Client: The target is a DUF4926 domain-containing protein from Planctomycetia. Its sequence is: MPAYDLQKAEDLKRTWTDRLVMAKADKPELKRFEGKVGRVVTVNWSGKALVDFSDGAWYDIPASEEYLTPLAPDDPNRAKYDPKANSAQAHPERKS

The starting design is an 85-residue helical minibinder: QEEEEIEEIFVMFFLKNLKKAERKNKNASPEKKREIERRFAIAFLDKVEKFSEKHRKRIARLFKEFAKKEPSRVFQNFAKAFDID

In silico complex, binder last:
């Protein structure tokens, strides 16, 4: 009966998981991610992509093109994603 | 008795295995550590999806409570895997 929620979640996982993305910074809540490239870890049951922008934290952003732009395999912005960050902190904005 | 301790046992067992994996891989590259976290998150979500919505929400609350007691980025990341704020 409630199988369509599972199917929708599976479809979103297939579409978005492991993709490199950029957040649509025209959304005020996503402005802080402007210019950053993240990797989608997975999609949860609420339809949120869990995006890692190389700082080690996962940000839950709706898994849709209204909020995220998937990067094509030949997009030069893909080089901005740094999976080899020295620590799980990745990118401290401030001194602790 | 609630319904119980199955959910709590499930969460504690998962956290125990996650900590074991982190220990075994403490010298791994950051990329490998993120991949381990990712694999654990996917496996956790796949197992939890077999539960009803009520049980999934309880599991998420238990996990968030454990994360408060032992706050770490890994636990905070896993809390986002659930749809409970």
């Amino acid at each position: 009966m409630p199988a369509y929620d599972l199917q929708k979640a599976e479809d979103l996982k297939r579409t978005w998981t492991d993709r490199l993305v950029m957040a649509k910074a025209d959304k005020p809540e996503l402005k802080r991610f402007e210019g950053k490239v993240g990797r989608v870890v997975t999609v949860n049951w609420s339809g949120k992509a869990l995006v890692d922008f190389s700082d080690g934290a996962w940000y839950d952003i709706p898994a849709s093109e209204e909020y995220l732009t998937p990067l094509a395999p030949d997009d030069p912005n893909r080089a901005k994603y740094d999976p080899k960050a020295n620590s799980a902190q990745a990118h401290p904005e401030r001194k602790s | 008795q609630e319904e119980e301790e199955i959910e709590e046992i499930f969460v504690m067992f998962f956290l125990k295995n996650l900590k074991k994996a982190e220990r075994k891989n403490k010298n791994a590259s950051p990329e490998k550590k993120r991949e381990i976290e990712r694999r654990f998150a996917i496996a956790f979500l796949d197992k939890v999806e077999k539960f009803s919505e009520k049980h999934r929400k309880r599991i998420a609350r238990l996990f968030k409570e454990f994360a408060k007691k032992e706050p770490s980025r890994v636990f905070q990341n896993f809390a986002k895997a659930f749809d409970i704020d």

What is the site like?

Consultant: It spans a group of strands, their loops and part of a helix. The target presents two tryptophans, W45 and W58, among charged residues such as K13, D18, R39 and D52. Every structure and binding outcome here comes from computation, not from experiment.

Client: Each candidate is compared with the parent sequence, the best design so far. How do the binder changes E49→D and R56→Y fare?

Consultant: The predicted effect is neutral. In a loop, the shorter D49 escapes the like charge of target E10, forms a salt bridge with target K13 and hydrogen-bonds to target W45. Y56, in helix 3, rests on that tryptophan as the arginine does. However, binder L45, V48 and F82 lose contact with it, which may cancel the gains.

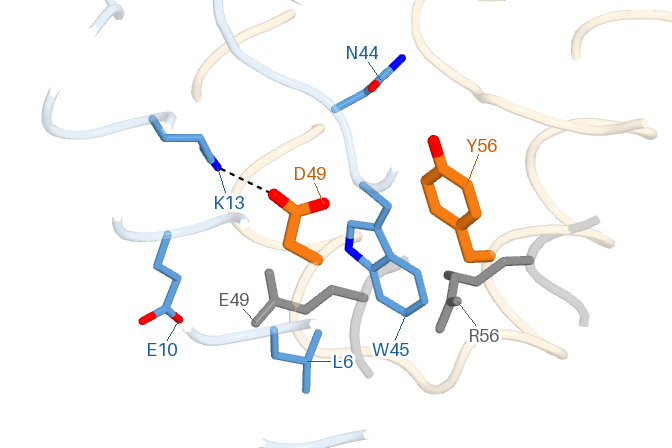
E49→D and R56→Y near target E10, K13 and W45, with old side chains gray, new ones orange and target residues blue. The close-ups each come from a single predicted structure, whose polar contacts are dashed; the description keeps to bonds found in a majority of the models.

Client: What about E37→A with A41→V, in helix 2?

Consultant: They are expected to make little difference. Both positions still lie against target W58, so the ring seems to accept either pair.

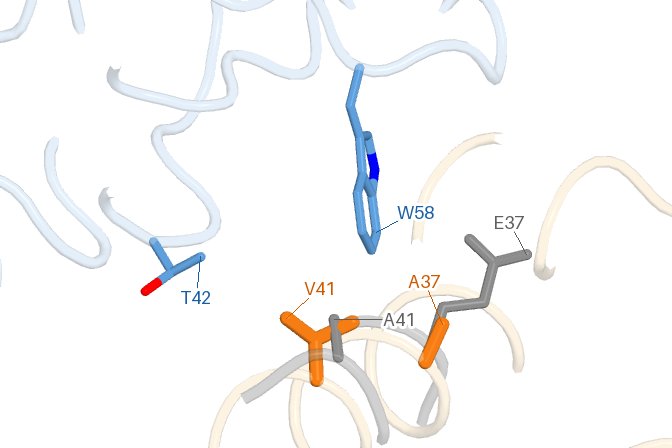
E37→A and A41→V beside target T42 and W58.

Client: And E8→R, in helix 1?

Consultant: Predicted binding holds steady. Neither side chain makes lasting contact with the target, which probably explains why reversing the charge matters so little.

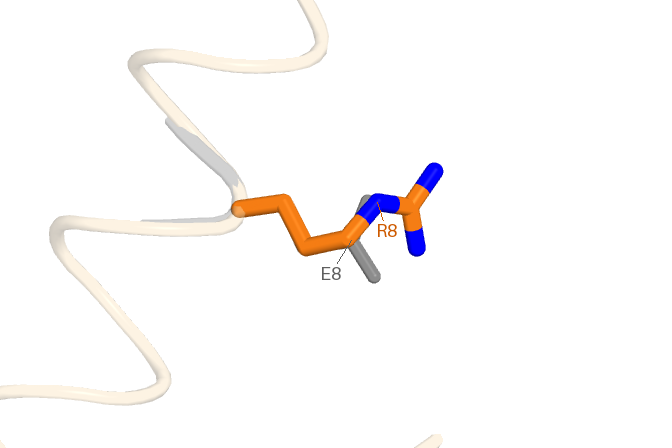
E8→R, with the old binder overlaid on the new pose and no target residue nearby.

Client: What does the same reversal do in helix 2, as E31→R?

Consultant: It is expected neither to help nor to hurt. Binder positions 31 and 34 both let go of target P83, while binder L45 reaches target T42. The P83 contacts look dispensable here.

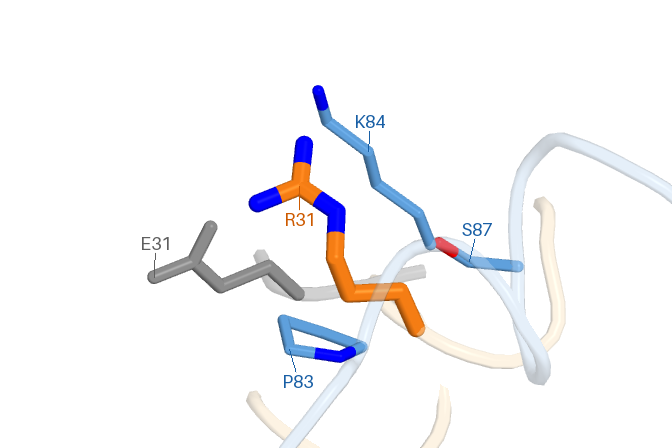
E31→R near target P83, K84 and S87.

Client: How does R38→W do?

Consultant: Binding is predicted to stay about level. In helix 2, R38 pairs with target D18 but sits near the positive target R39. Tryptophan gives up both attraction and repulsion, and spreads over target R39, V41, D52 and W58, apparently an even trade.

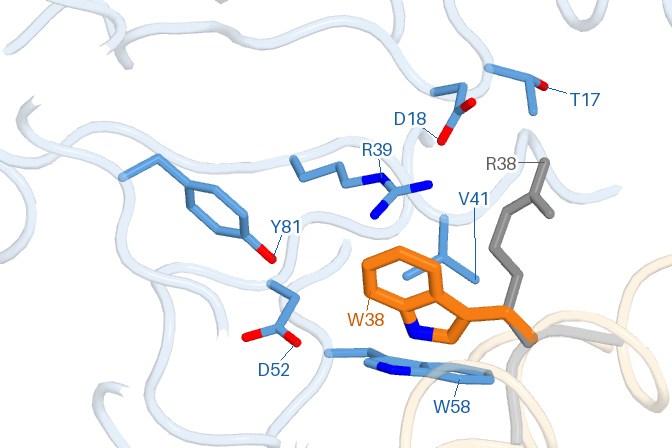
R38→W among target D18, R39, V41, D52 and W58.

Client: And F66→E, in helix 3?

Consultant: This candidate has no clear predicted effect. The binder shifts on the target, but neither residue at position 66 holds a steady contact across the interface.

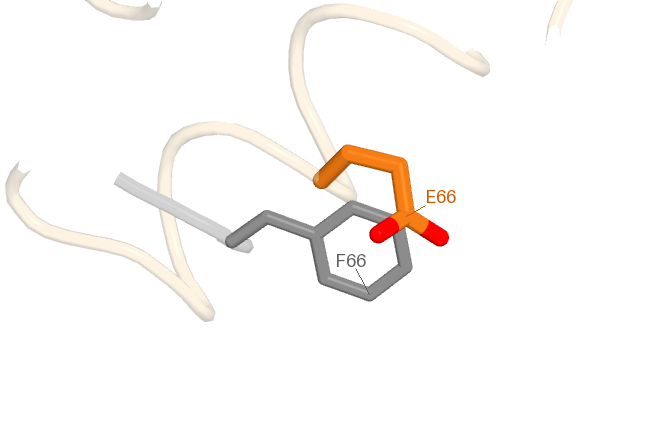
F66→E, with no target residue close enough to show.

Client: What happens with L45→M, in helix 2?

Consultant: It is predicted to boost binding, and it joins the parent sequence. Both side chains rest on target W45, so the contacts alone don't explain the gain. Unbranched, flexible methionine may fit the ring more comfortably.

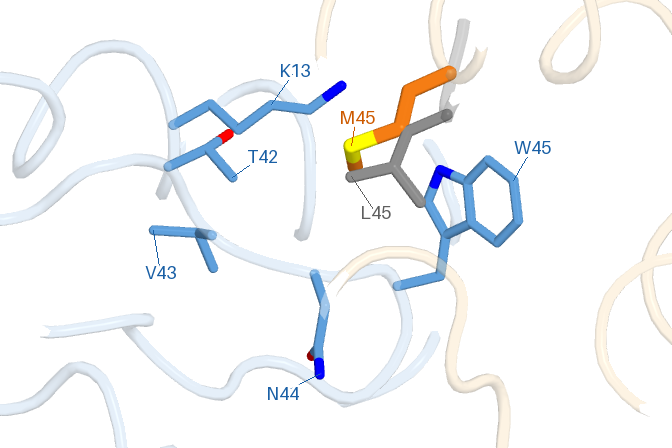
L45→M near target T42, N44 and W45.

Client: What about F82→Y, in helix 4?

Consultant: That change is expected to hurt. The ring still meets target W45, but its added hydroxyl may be awkward in nonpolar surroundings. Binder R34 also loses its hydrogen bond to the backbone of target P83, though that loss is tolerated with E31→R.

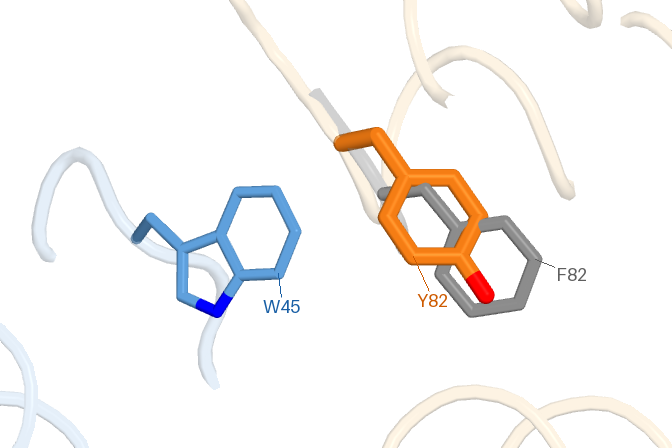
F82→Y beside target W45.

Client: How about E31→L with D85→F?

Consultant: Predicted binding is much the same. L31 keeps target P83 but leaves target K84. At the binder's tail, position 85 hydrogen-bonds to target S46 through its backbone, which phenylalanine does too.

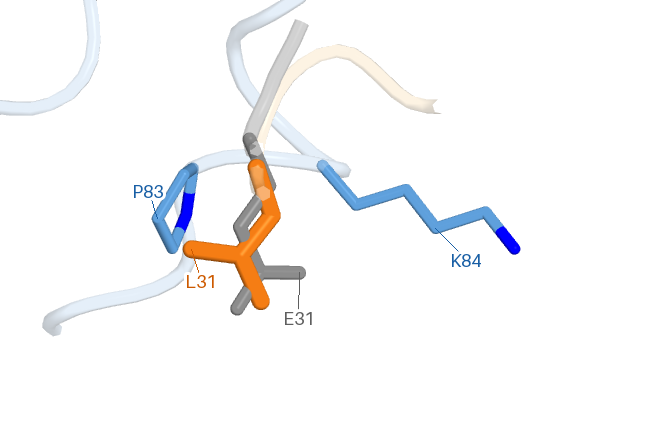
E31→L beside target P83 and K84.

Client: And R38→S with N77→K?

Consultant: The predicted effect is strongly negative, and the binder can no longer be placed reliably. In the parent sequence, R38 pairs with target D18, while N77 in helix 4 hydrogen-bonds to the backbone of target G56 and W58. Long, charged lysine is unlikely to reproduce those amide bonds. Since position 38 tolerates tryptophan, I suspect N77→K, but serine could also contribute.

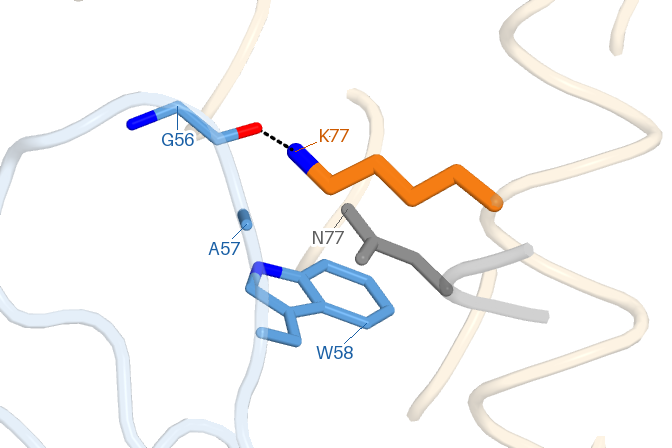
N77→K near target G56, A57 and W58.

Client: What comes of E37→K with D83→P?

Consultant: Together they are predicted to diminish binding. K37 only grazes target W58. In the tail, the new proline leans on target N44 and W45 but lacks the backbone hydrogen bond to target S46, and binder M45 slips off that tryptophan. Proline's rigid backbone may distort the tail, although neither change is isolated.

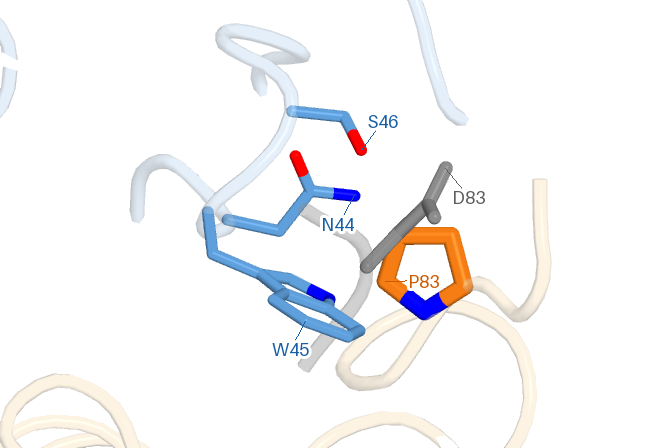
D83→P near target N44, W45 and S46.

Client: And I42→D with D83→F?

Consultant: This pair is expected to hurt badly, leaving no trustworthy model of the complex. I42, in helix 2, lightly brushes target V41 and T42, so aspartate might bury an unpaired charge. Phenylalanine might instead disturb the tail's backbone bond to target S46. Either or both could be responsible.

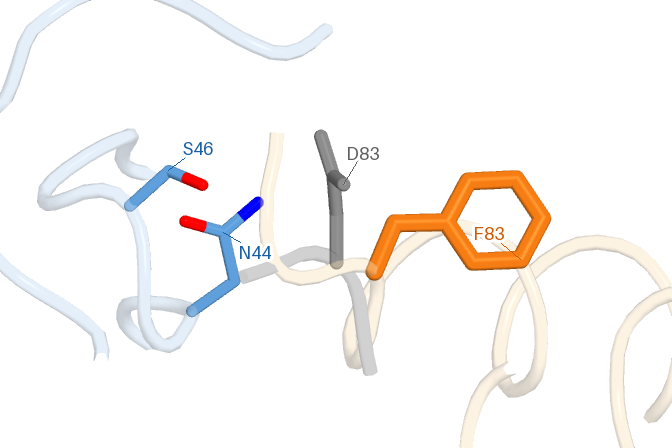
D83→F near target N44 and S46.

Client: How do M45→I and I84→L fare?

Consultant: Their predicted effect is negative. Both original residues touch target W45, whereas I45 merely skims target K13 and T42, and L84 has no stable partner. All these side chains are hydrophobic, which suggests that shape matters around this tryptophan.

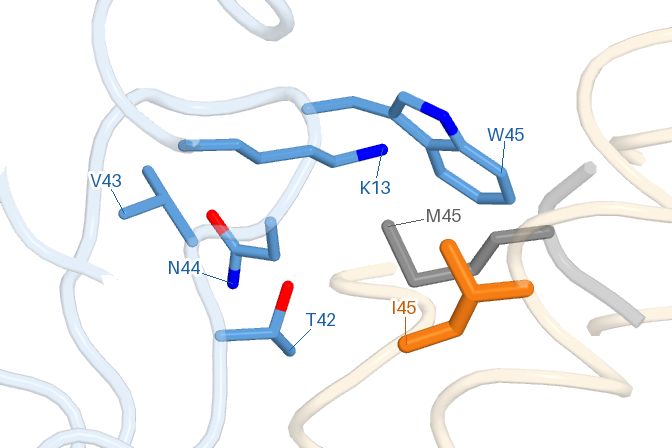
M45→I near target K13, T42 and W45.

Client: What about E31→Q with I42→L?

Consultant: No real shift in binding is predicted. Q31 stays on target P83, L42 settles against target T42, and binder R73 moves its hydrogen bond from the backbone of target G56 to that of target D55. These modest rearrangements seem to balance.

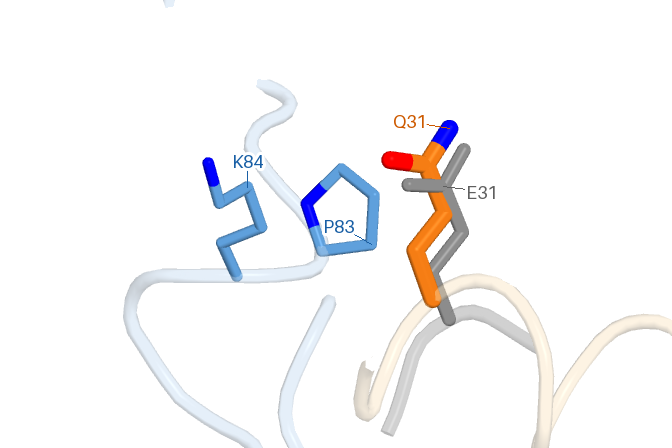
E31→Q beside target P83 and K84.

Client: And E37→H with E53→K?

Consultant: The pair is expected to help, and both enter the parent sequence. The contacts don't show why: H37 touches target W58 more lightly than the glutamate, position 53 in helix 3 has no steady partner before or after, and binder R73 loses its bond to target G56. The more positive overall charge might play a part.

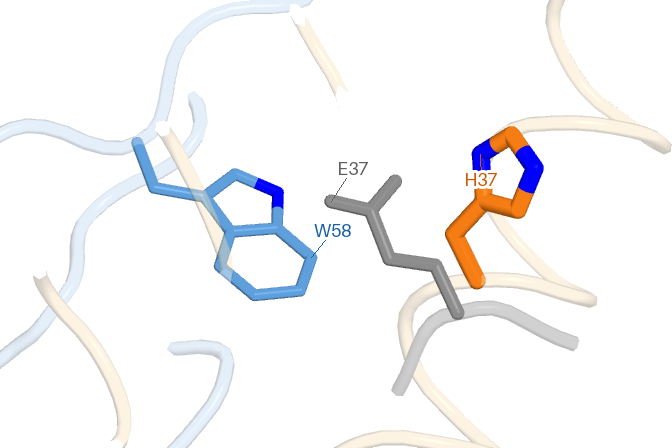
E37→H beside target W58.

Client: What does R56→L do?

Consultant: The predicted effect is positive, so the parent sequence takes it on. Leucine keeps the contact with target W45 and adds target L6. Binder I59 and F82 close in on the tryptophan, and binder D83 forms a backbone-to-backbone hydrogen bond with it. A compact nonpolar side chain plausibly tightens this cluster, outweighing binder E49's lost contact with target L6 and salt bridge with target K13.

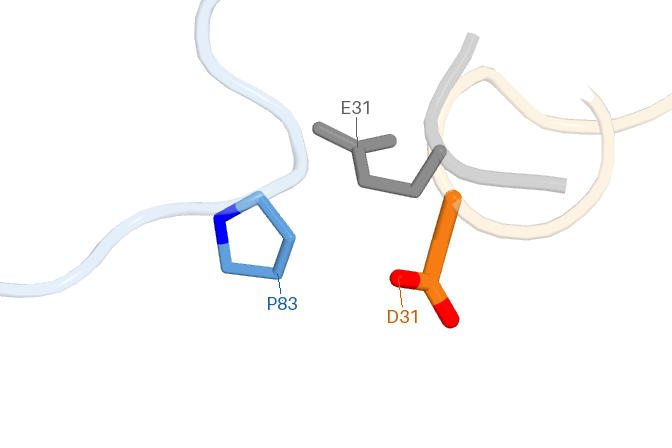
E31→D, shown separately, beside target P83.

Client: And E31→D with F78→T?

Consultant: That candidate comes before R56→L, so it is compared with the parent sequence that still has R56. It is predicted to diminish binding sharply. D31 keeps target P83, but T78 in helix 4 scarcely reaches target W58, and binder A81 loses that ring too. Position 31 tolerates several other residues, so losing the large aromatic F78 is the likelier cause.

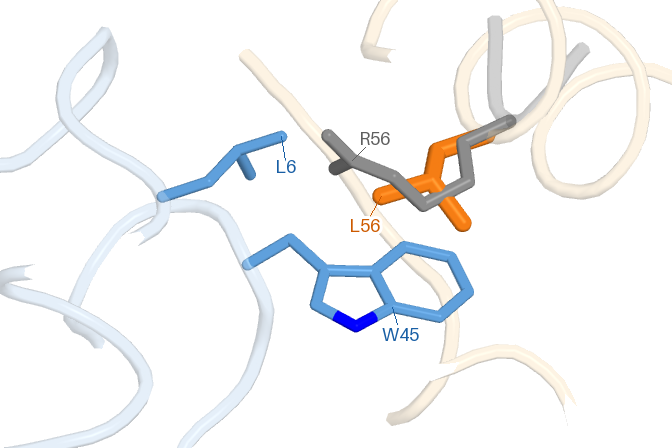
R56→L, shown separately, beside target L6 and W45.

Client: With L56 in place, how do R73→Q and D83→E fare?

Consultant: They are predicted to boost binding, and both are kept. Q73, in helix 4, lies against target G56 and A57 just as the arginine does. E83 retains the backbone bond with target W45 and adds one to target S46, despite approaching the negative target D60. That extra bond may contribute, but the two changes can't be separated.

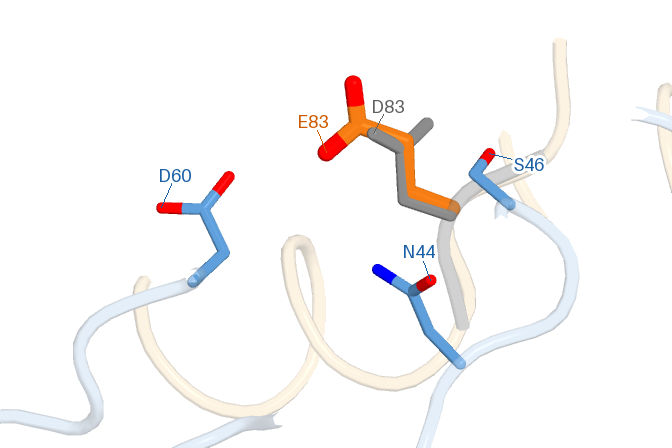
D83→E near target N44, S46 and D60.

Client: Which design is best overall?

Consultant: The one carrying E37→H, L45→M, E53→K, R56→L, R73→Q and D83→E, which is predicted to bind far better than the start: QEEEEIEEIFVMFFLKNLKKAERKNKNASPEKKREIHRRFAIAFMDKVEKFSKKHLKRIARLFKEFAKKEPSQVFQNFAKAFEID

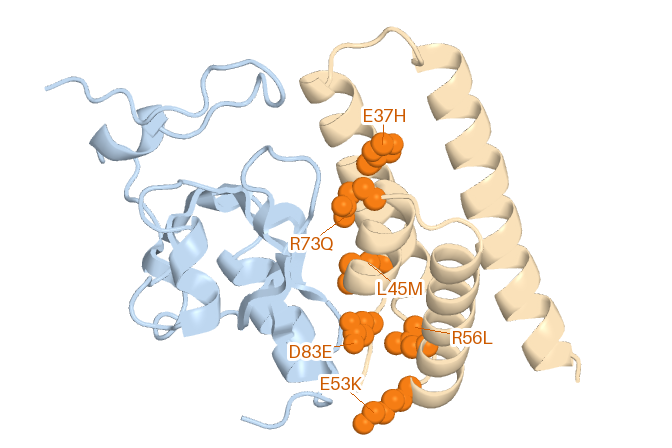
The final complex, with the target pale blue, the binder pale orange and changed side chains as orange spheres.

Client: So what does this target want from a binder?

Consultant: The predictions favor close nonpolar packing around both tryptophans. Target W45 is enclosed by binder M45, V48, L56, F82 and I84, with flexible methionine and compact leucine each helping individually. Target W58 is covered by binder H37, A41, A81 and the aromatic F78.

Polar contacts surround these patches. Binder N77 offers an amide to the target's backbone, the tail's backbone bonds to target W45 and S46, and binder R34, E35, D46 and K80 pair with target D52, R39, K13 and D60, respectively. Binder positions 8, 31 and 66 appear forgiving.

The predictions disfavor tyrosine at binder position 82. With less certainty, because these changes come in pairs, they also argue against shrinking F78, lysine at 77, aspartate at 42, proline or phenylalanine at 83, and reshaping the side chains at 45 and 84.